Interviewer: Which surface of the target does the binder cover?

Designer: A patch of metallo-beta-lactamase domain-containing protein 1 where a loop and strands meet a helix bearing arginines. The binder, a nanobody, reaches it mainly through CDR2 and CDR3. All structures and outcomes here are predictions, not measurements.

Interviewer: The target sequence is: MSLPRPPPPPPSRPVHTAPLGLSRIPGAPYAVEVLQEGYSRALPDGSTQADGSVTLLRGPRLTLVDTGGALGAGAAAGAAGSPGGAPGDISHVVCTHGHSDHAGNLNLFPGATLLVGFDLSQGEGLYLPHGLGSGAPYPIDPGHVEVLPTPGHTAAHTSVLVRGTALGTVLVAGDLFEREGDEGAWQALSEDPARQERSRRQALALADVVIPGHGPPFRVLRVGGAPSGAGSSQGQPVGGGDTSHP

The starting nanobody, numbered sequentially, is: QVQLVESGGGLVQPGGSLRLSCAASGFTLSNPNMAWFRQAPGKEREGVSWLLSSIGIKTYVDSVKDRFTISRHNANNTVYLQMNMLKPEDTAIYYCAAASKNLWDLEEDAFDYWGQGTQVTVSS

The two are predicted to dock like this:
């Protein structure tokens, strides 16, 4: 005897967003610093120029999220060599997924704990168990920095949640979000759009700021008990945008 | 044996308040993820509020944000939903739910244990 399946949930209301306009978000114990803003541009011949965002989480467990493409090593190299970011100082590198524009400079961080999608490793080829494949978060710094499984763009996609910043909860999304306004466009780049839709809904319920894979940071604006119309021009429905990229 | 027992439902006037309680017992996982869901007549069951112990976050569906507050009292293993500024649209059966694993997931199928539900009626 089987129970009938519940019908699918109704479409949620459009999420309103606004550009953040900042590349650094203060916070303690963690601040968030975008070292490289990702981009994606379609070309007339059908090809795409693209590179992924590179984000530094500055705090007790210094963390780099994504490393950019191999030919554009500047932001990752800066993290590796800068004061407070010198080789050996970076404790974790998280590549949200294994595409070439996100994982291109892992070699710069041989001393770090590496998370590439659902692969967790440390130097000399040591691979460690984790729960990401079963849906469990991986704590980089419990209560402050968590790696969340956000499958869909790729099967083993992750995003990084940072709590307690001056702007609230920040999600370093990878290609869970291509850019602000990617609704209607991200599906073509997804290995599993239905799964990615679920990951996107859950992320938007948690995040106040999103750092997307191929665009500038944006705020998530929630409709609700806000007084008066003081911010009438703030927030626009997230619309479709272009991105064709690997 | 995992058990979730809701209480605190009832009839209230628009603008009023209610506090729902969910007494939880029998879990092997300390501080399981907890949630409140509701189902209005003729509608799909929807998530209302989540206490995600796995990542230390409380969150709410937009329609109840700033009016409802989820909380946990560790000494008696009870989760509460304080509901203020109630509207006729809040009329529903409210269910307490708990996860067997602390995954980061807000969807209904991530919650394995459910209470029987408690009726909240906001009459105009």
């Amino acid at each position: 005897m089987s129970l009938p399946r519940p019908p699918p949930p109704p479409p949620s209301r459009p999420v309103h967003t606004a550009p953040l306009g900042l590349s650094r978000i203060p916070g303690a114990p963690y601040a968030v610093e975008v070292l490289q803003e990702g981009y994606s541009r379609a070309l007339p011949d059908g090809s795409t120029q693209a590179d992924g965002s590179v984000t530094l989480l500055r705090g007790p467990r210094l963390t780099l999220v994504d490393t950019g493409g191999a030919l554009g090593a500047g932001a990752a190299a800066g993290a590796a060599g800068s004061p407070g970011g010198a080789p050996g100082d970076i404790s974790h590198v998280v590549c949200t997924h294994g595409h070439s524009d996100h994982a291109g400079n892992l070699n710069l961080f041989p001393g770090a704990t590496l998370l590439v999608g659902f692969d967790l490793s440390q130097g000399e080829g040591l691979y460690l168990p984790h729960g990401l494949g079963s849906g469990a978060p991986y704590p980089i710094d419990p209560g402050h920095v968590e790696v969340l499984p956000t499958p869909g763009h790729t099967a083993a996609h992750t995003s990084v949640l940072v709590r307690g910043t001056a702007l609230g909860t920040v999600l370093v999304a990878g290609d869970l979000f291509e850019r602000e306004g990617d609704e209607g466009a991200w599906q073509a780049l997804s290995e599993d759009p239905a799964r990615q839709e679920r990951s996107r809904r859950q992320a938007l319920a948690l995040a106040d700021v999103v750092i997307p894979g191929h665009g500038p940071p944006f705020r998530v604006l929630r409709v609700g008990g806000a007084p008066s119309g003081a911010g009438s021009s703030q927030g626009q429905p997230v619309g479709g945008g272009d991105t064709s990229h690997p | 044996q995992v058990q979730l027992v809701e209480s605190g439902g009832g009839l209230v006037q628009p603008g009023g308040s209610l506090r729902l309680s969910c007494a939880a017992s029998g879990f092997t996982l300390s501080n399981p993820n907890m949630a409140w869901f509701r189902q209005a007549p003729g509608k799909e069951r929807e998530g209302v509020s989540w206490l995600l112990s796995s990542i230390g976050i409380k969150t709410y569906v937009d329609s109840v944000k700033d009016r409802f507050t989820i909380s946990r009292h560790n000494a008696n293993n009870t989760v509460y939903l304080q509901m203020n500024m109630l509207k006729p649209e809040d009329t529903a059966i409210y269910y307490c739910a708990a996860a067997s694993k602390n995954l980061w997931d807000l969807e209904e199928d991530a919650f394995d244990y459910w209470g029987q539900g408690t009726q909240v009626t906001v009459s105009s």

What touches what?

Designer: The binder's CDR2 lies against target P137, R163 and L206. In CDR3, W104 sits between the strands and the helix, while D105, E107 and D109 pair with target R198 and R201.

Interviewer: Each round modifies the incumbent, the best design so far. What do N102W and W104Y in CDR3 do?

Designer: They give a far poorer predicted binder, with no reliable pose. N102 only grazes target P137, but W104 nestles among L148, P149, T150, Q202, A203 and L206 and hydrogen-bonds to P149's backbone. Tyrosine may fill that space badly, or the new tryptophan may crowd the loop.

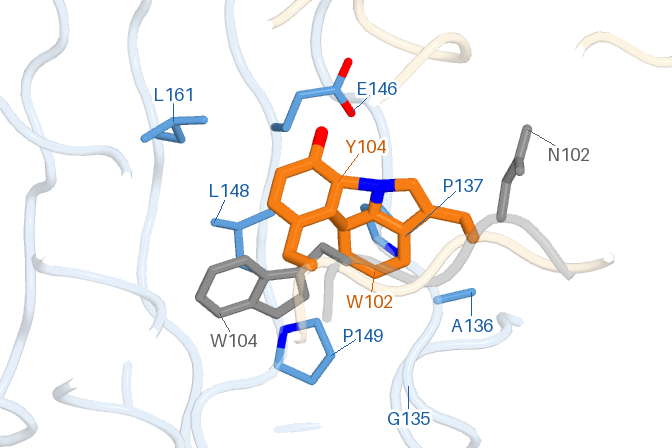
W104Y and N102W near target P137, L148 and P149, with old side chains gray, new ones orange and target residues blue. These views use one predicted model apiece and draw its polar contacts as dashes; some don't hold up in repeat predictions, and the text doesn't count them.

Interviewer: What about I57M and K58T in CDR2, with N102L?

Designer: That design is far superior by the score and becomes the incumbent. M57 keeps isoleucine's contact with target R163 and adds L206, plausibly through its longer, flexible chain. Position 58 makes no lasting contact either way, and L102 brushes A136 and P137. The credit cannot be divided.

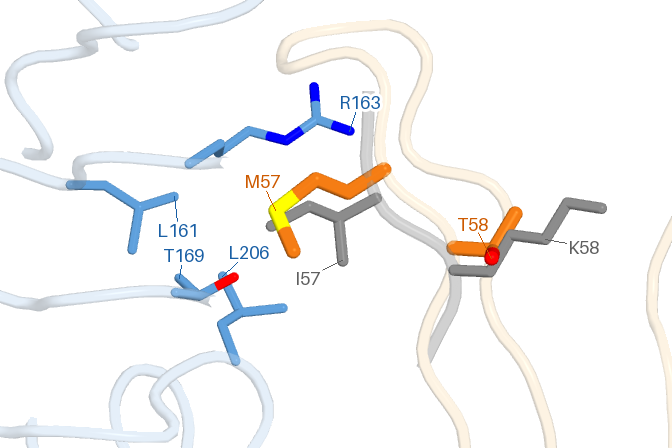
I57M and K58T near target L161, R163 and L206.

Interviewer: And T59N with E107R?

Designer: Far inferior by the score, and no dependable pose emerges. In the incumbent, T59 hydrogen-bonds to target A205's backbone and rests on L206, while E107 forms a salt bridge with R201. An arginine there would probably be repelled.

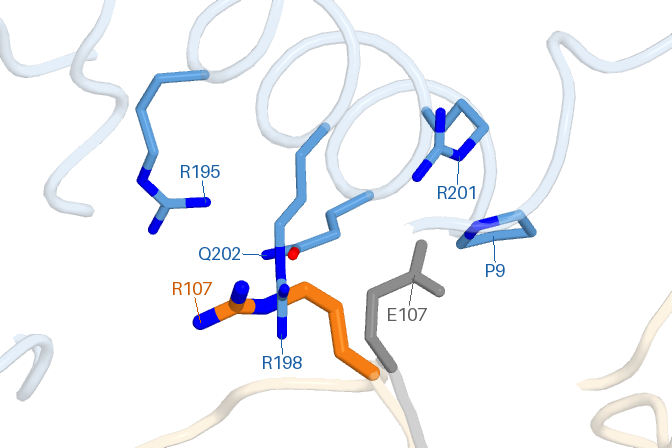
E107R near target R198 and R201.

Interviewer: Suppose the replacements are T59V, D105S and E107T?

Designer: Again a much poorer predicted binder, without a trustworthy pose. Valine lacks threonine's hydrogen-bonding hydroxyl, and the other replacements remove charges paired with target R198 and R201. Any of these losses could matter.

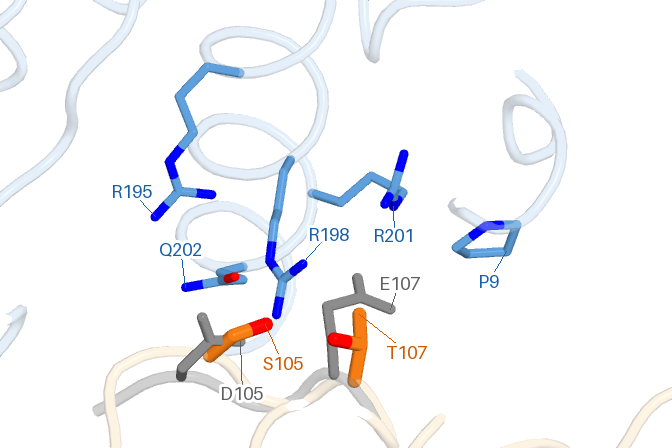
E107T and D105S near target R198, R201 and Q202.

Interviewer: How does G56S in CDR2 fare?

Designer: It is about level by the score, so glycine stays. Both residues hydrogen-bond to target R163 through their own backbone, which needs no side chain.

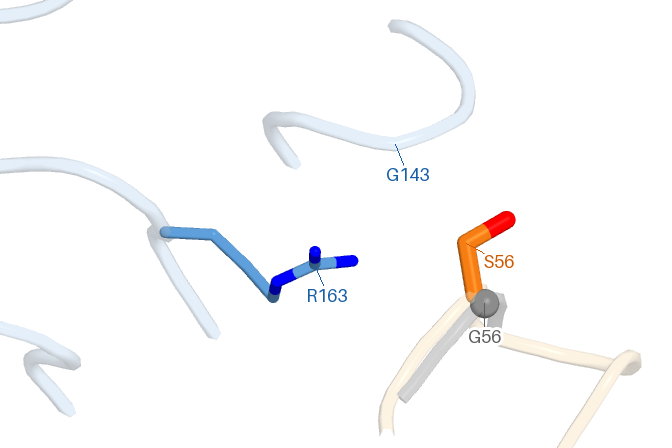
G56S near target G143 and R163.

Interviewer: And its neighbor, I55L?

Designer: This is a better predicted binder and the new incumbent. Leucine retains the packing against target P137 and E146 and the backbone bond to R163, and also reaches L148. Branching farther from the backbone seems to suit this spot.

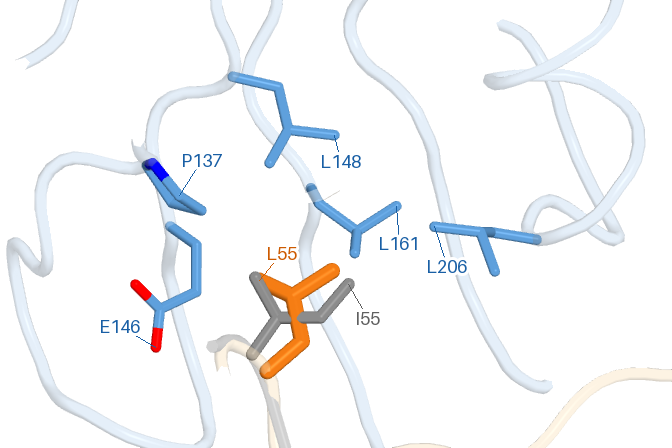
I55L near target P137, E146 and L148.

Interviewer: What does L55F do there?

Designer: It makes a far poorer predicted binder that cannot be placed with confidence. The rigid ring may fit less well than leucine among target P137, E146 and L148.

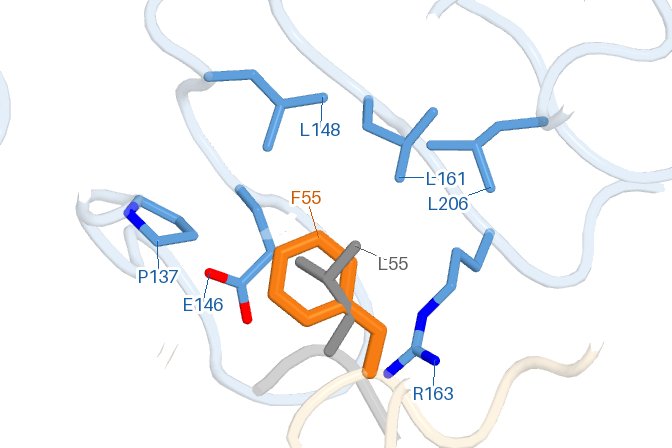
L55F near target P137, E146, L148 and R163.

Interviewer: What happens with L103Y in CDR3?

Designer: The result is inferior by the score. Leucine lies against target G135 and A136, whereas tyrosine keeps only G135. Elsewhere, binder D62 loses a salt bridge with target R222. The ring's bulk apparently buys nothing on this loop.

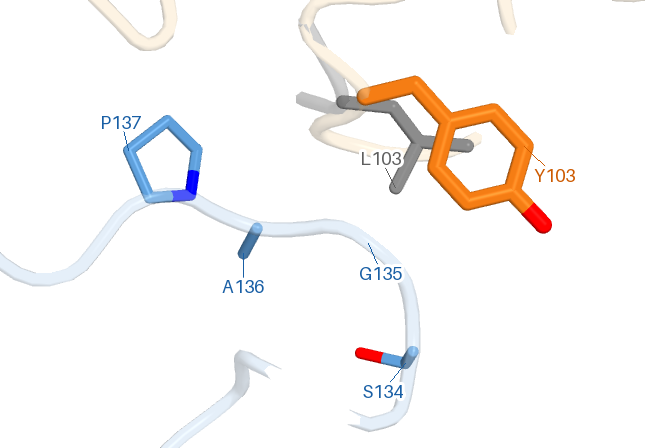
L103Y near target G135 and A136.

Interviewer: How about L55F together with L102I and L103R?

Designer: A far poorer predicted binder, in a shifted pose. F55 still meets target P137 and L148 but loses E146. I102 grazes only A136, R103 keeps only G135, and binder G56 loses its bond to R163. New contacts, including binder M57 with target L161 and a backbone bond from W104 to G135, do not appear to compensate.

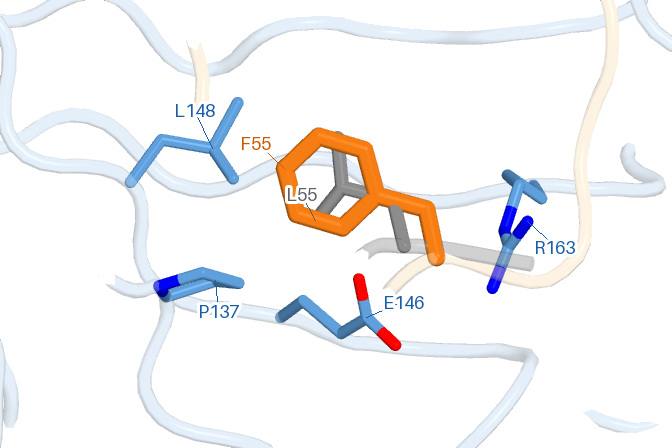
L55F near target P137, E146, L148 and R163.

Interviewer: What follows from T59E, L106N and D109S?

Designer: The design is greatly inferior by the score, and its pose is uncertain. The replacements put a charge beside target L206, make the side chain resting on Q202 polar, and remove a salt bridge to R198. Each is a plausible cost.

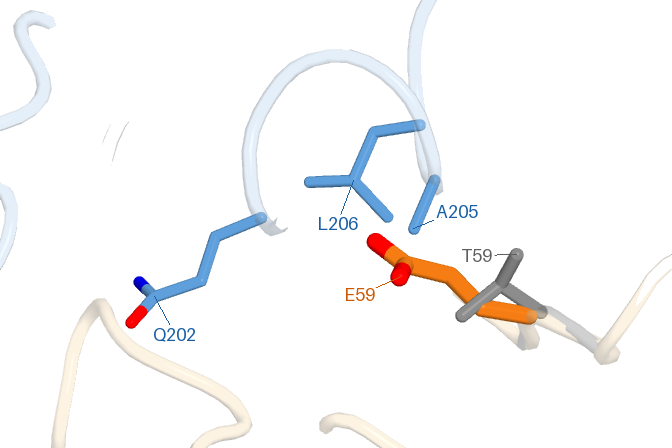
T59E near target Q202, A205 and L206.

Interviewer: And L102I alone?

Designer: It is a poorer predicted binder. Both side chains merely skim the target loop around A136, but binder L103 loses A136 and D62 loses R222. Branching next to the backbone may nudge CDR3, though position 102's own contacts explain little.

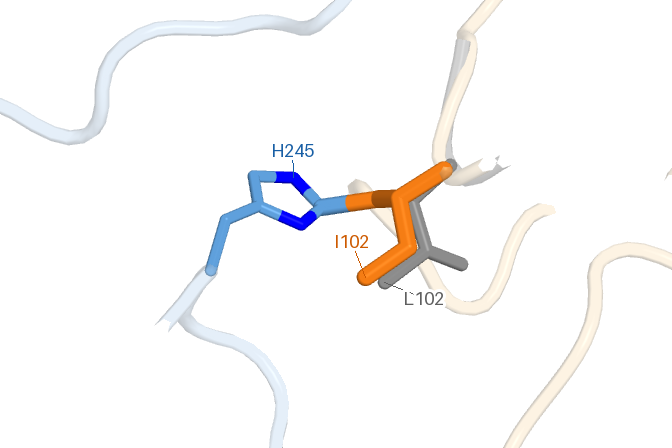
L102I, drawn with target H245.

Interviewer: What about L103D with L106I?

Designer: The pair is superior by the score and joins the incumbent. D103 touches target G135 but gives up A136, and I106 rests on Q202 as leucine does. The pose shifts: binder W104 regains a backbone bond to Q202 seen in the starting design, while G56 loses its bond to R163. That reseating may help, but neither replacement is isolated.

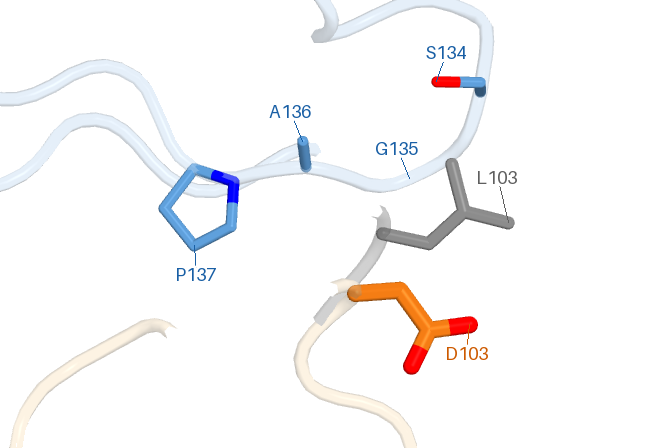
L103D near target G135 and A136.

Interviewer: How do N31K in CDR1, T58N and A110R fare?

Designer: They yield a poorer predicted binder, and the pose moves. Position 31 has no stable contact before or after, and N58 just brushes target G229 and A230. Where alanine grazes R198, R110 brings a like charge close, so repulsion is a reasonable suspect.

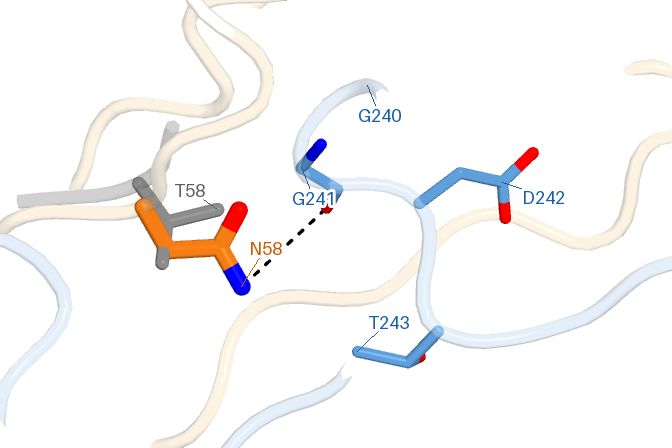
T58N, drawn with target G240, G241, D242 and T243.

Interviewer: And M57I with D103L, restoring both starting residues?

Designer: Far inferior by the score. Isoleucine keeps target R163 and L206 but misses L161, which methionine reaches. L103 recovers A136, yet the pose shifts and binder W104 loses its bond to Q202. This supports keeping M57 and D103, without showing which matters more.

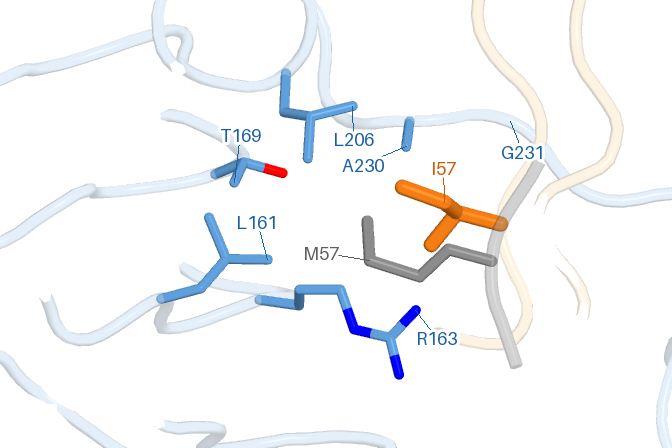
M57I near target L161, R163 and L206.

Interviewer: What do L51I, D103S and I106V give?

Designer: A much poorer predicted binder, with an altered pose. CDR2 position 51 makes no persistent contact either way, and S103 still touches target G135. The shorter V106 hardly reaches Q202, so lost packing may contribute.

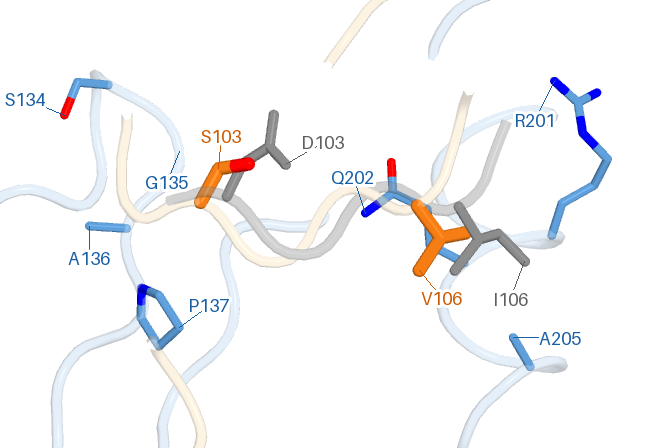
D103S and I106V near target G135 and Q202.

Interviewer: And N31R, S54I and D109V?

Designer: That combination is far inferior by the score and has no credible pose. N31 has no regular target partner, but S54 sits against P137, where isoleucine may be too bulky. Valine also cannot keep D109's salt bridge with R198.

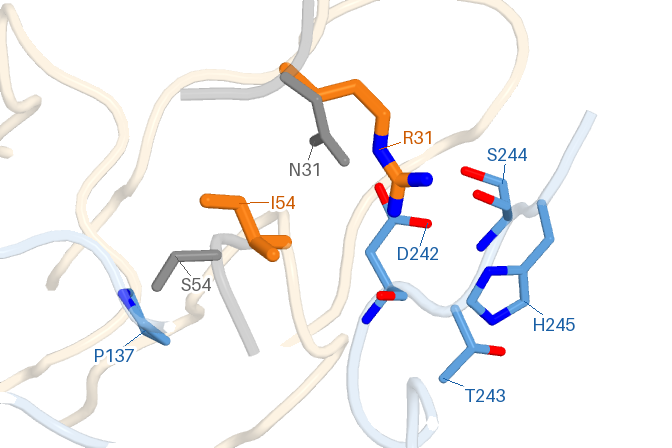
S54I and N31R, drawn with target P137 and H245.

Interviewer: Which design is best overall?

Designer: The one carrying I55L, I57M, K58T, N102L, L103D and L106I. It is a far better predicted binder than the start, with a confidently modelled interface.

Its sequence is: QVQLVESGGGLVQPGGSLRLSCAASGFTLSNPNMAWFRQAPGKEREGVSWLLSSLGMTTYVDSVKDRFTISRHNANNTVYLQMNMLKPEDTAIYYCAAASKLDWDIEEDAFDYWGQGTQVTVSS

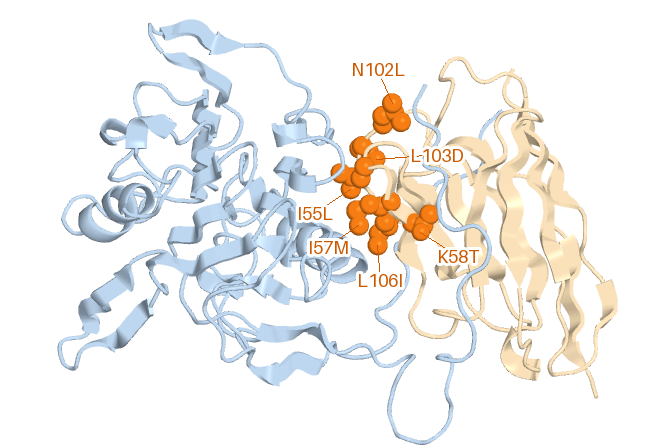
The final complex, with the target pale blue, the binder pale orange and side chains that differ from the start as orange spheres.

Interviewer: So what does this target want from a binder?

Designer: The predictions favor nonpolar side chains of the right shape over the strands: binder L55 against target P137 and L148, M57 against L161, R163 and L206, and W104 between the strands and the helix. Along the helix, they favor T59's hydroxyl at A205, I106 against Q202, and acidic D105, E107 and D109 facing R198 and R201. Beside the target loop, they favor small S54, leucine at 102 and, in combination with I106, aspartate at 103.

They disfavor phenylalanine at 55, isoleucine at 102 and tyrosine at 103, each tested alone. They also argue against replacing W104 or T59, removing the CDR3 acids that face the helix, or adding positive charge near its arginines, although that evidence comes from combined replacements, as does the support for most of the favored residues.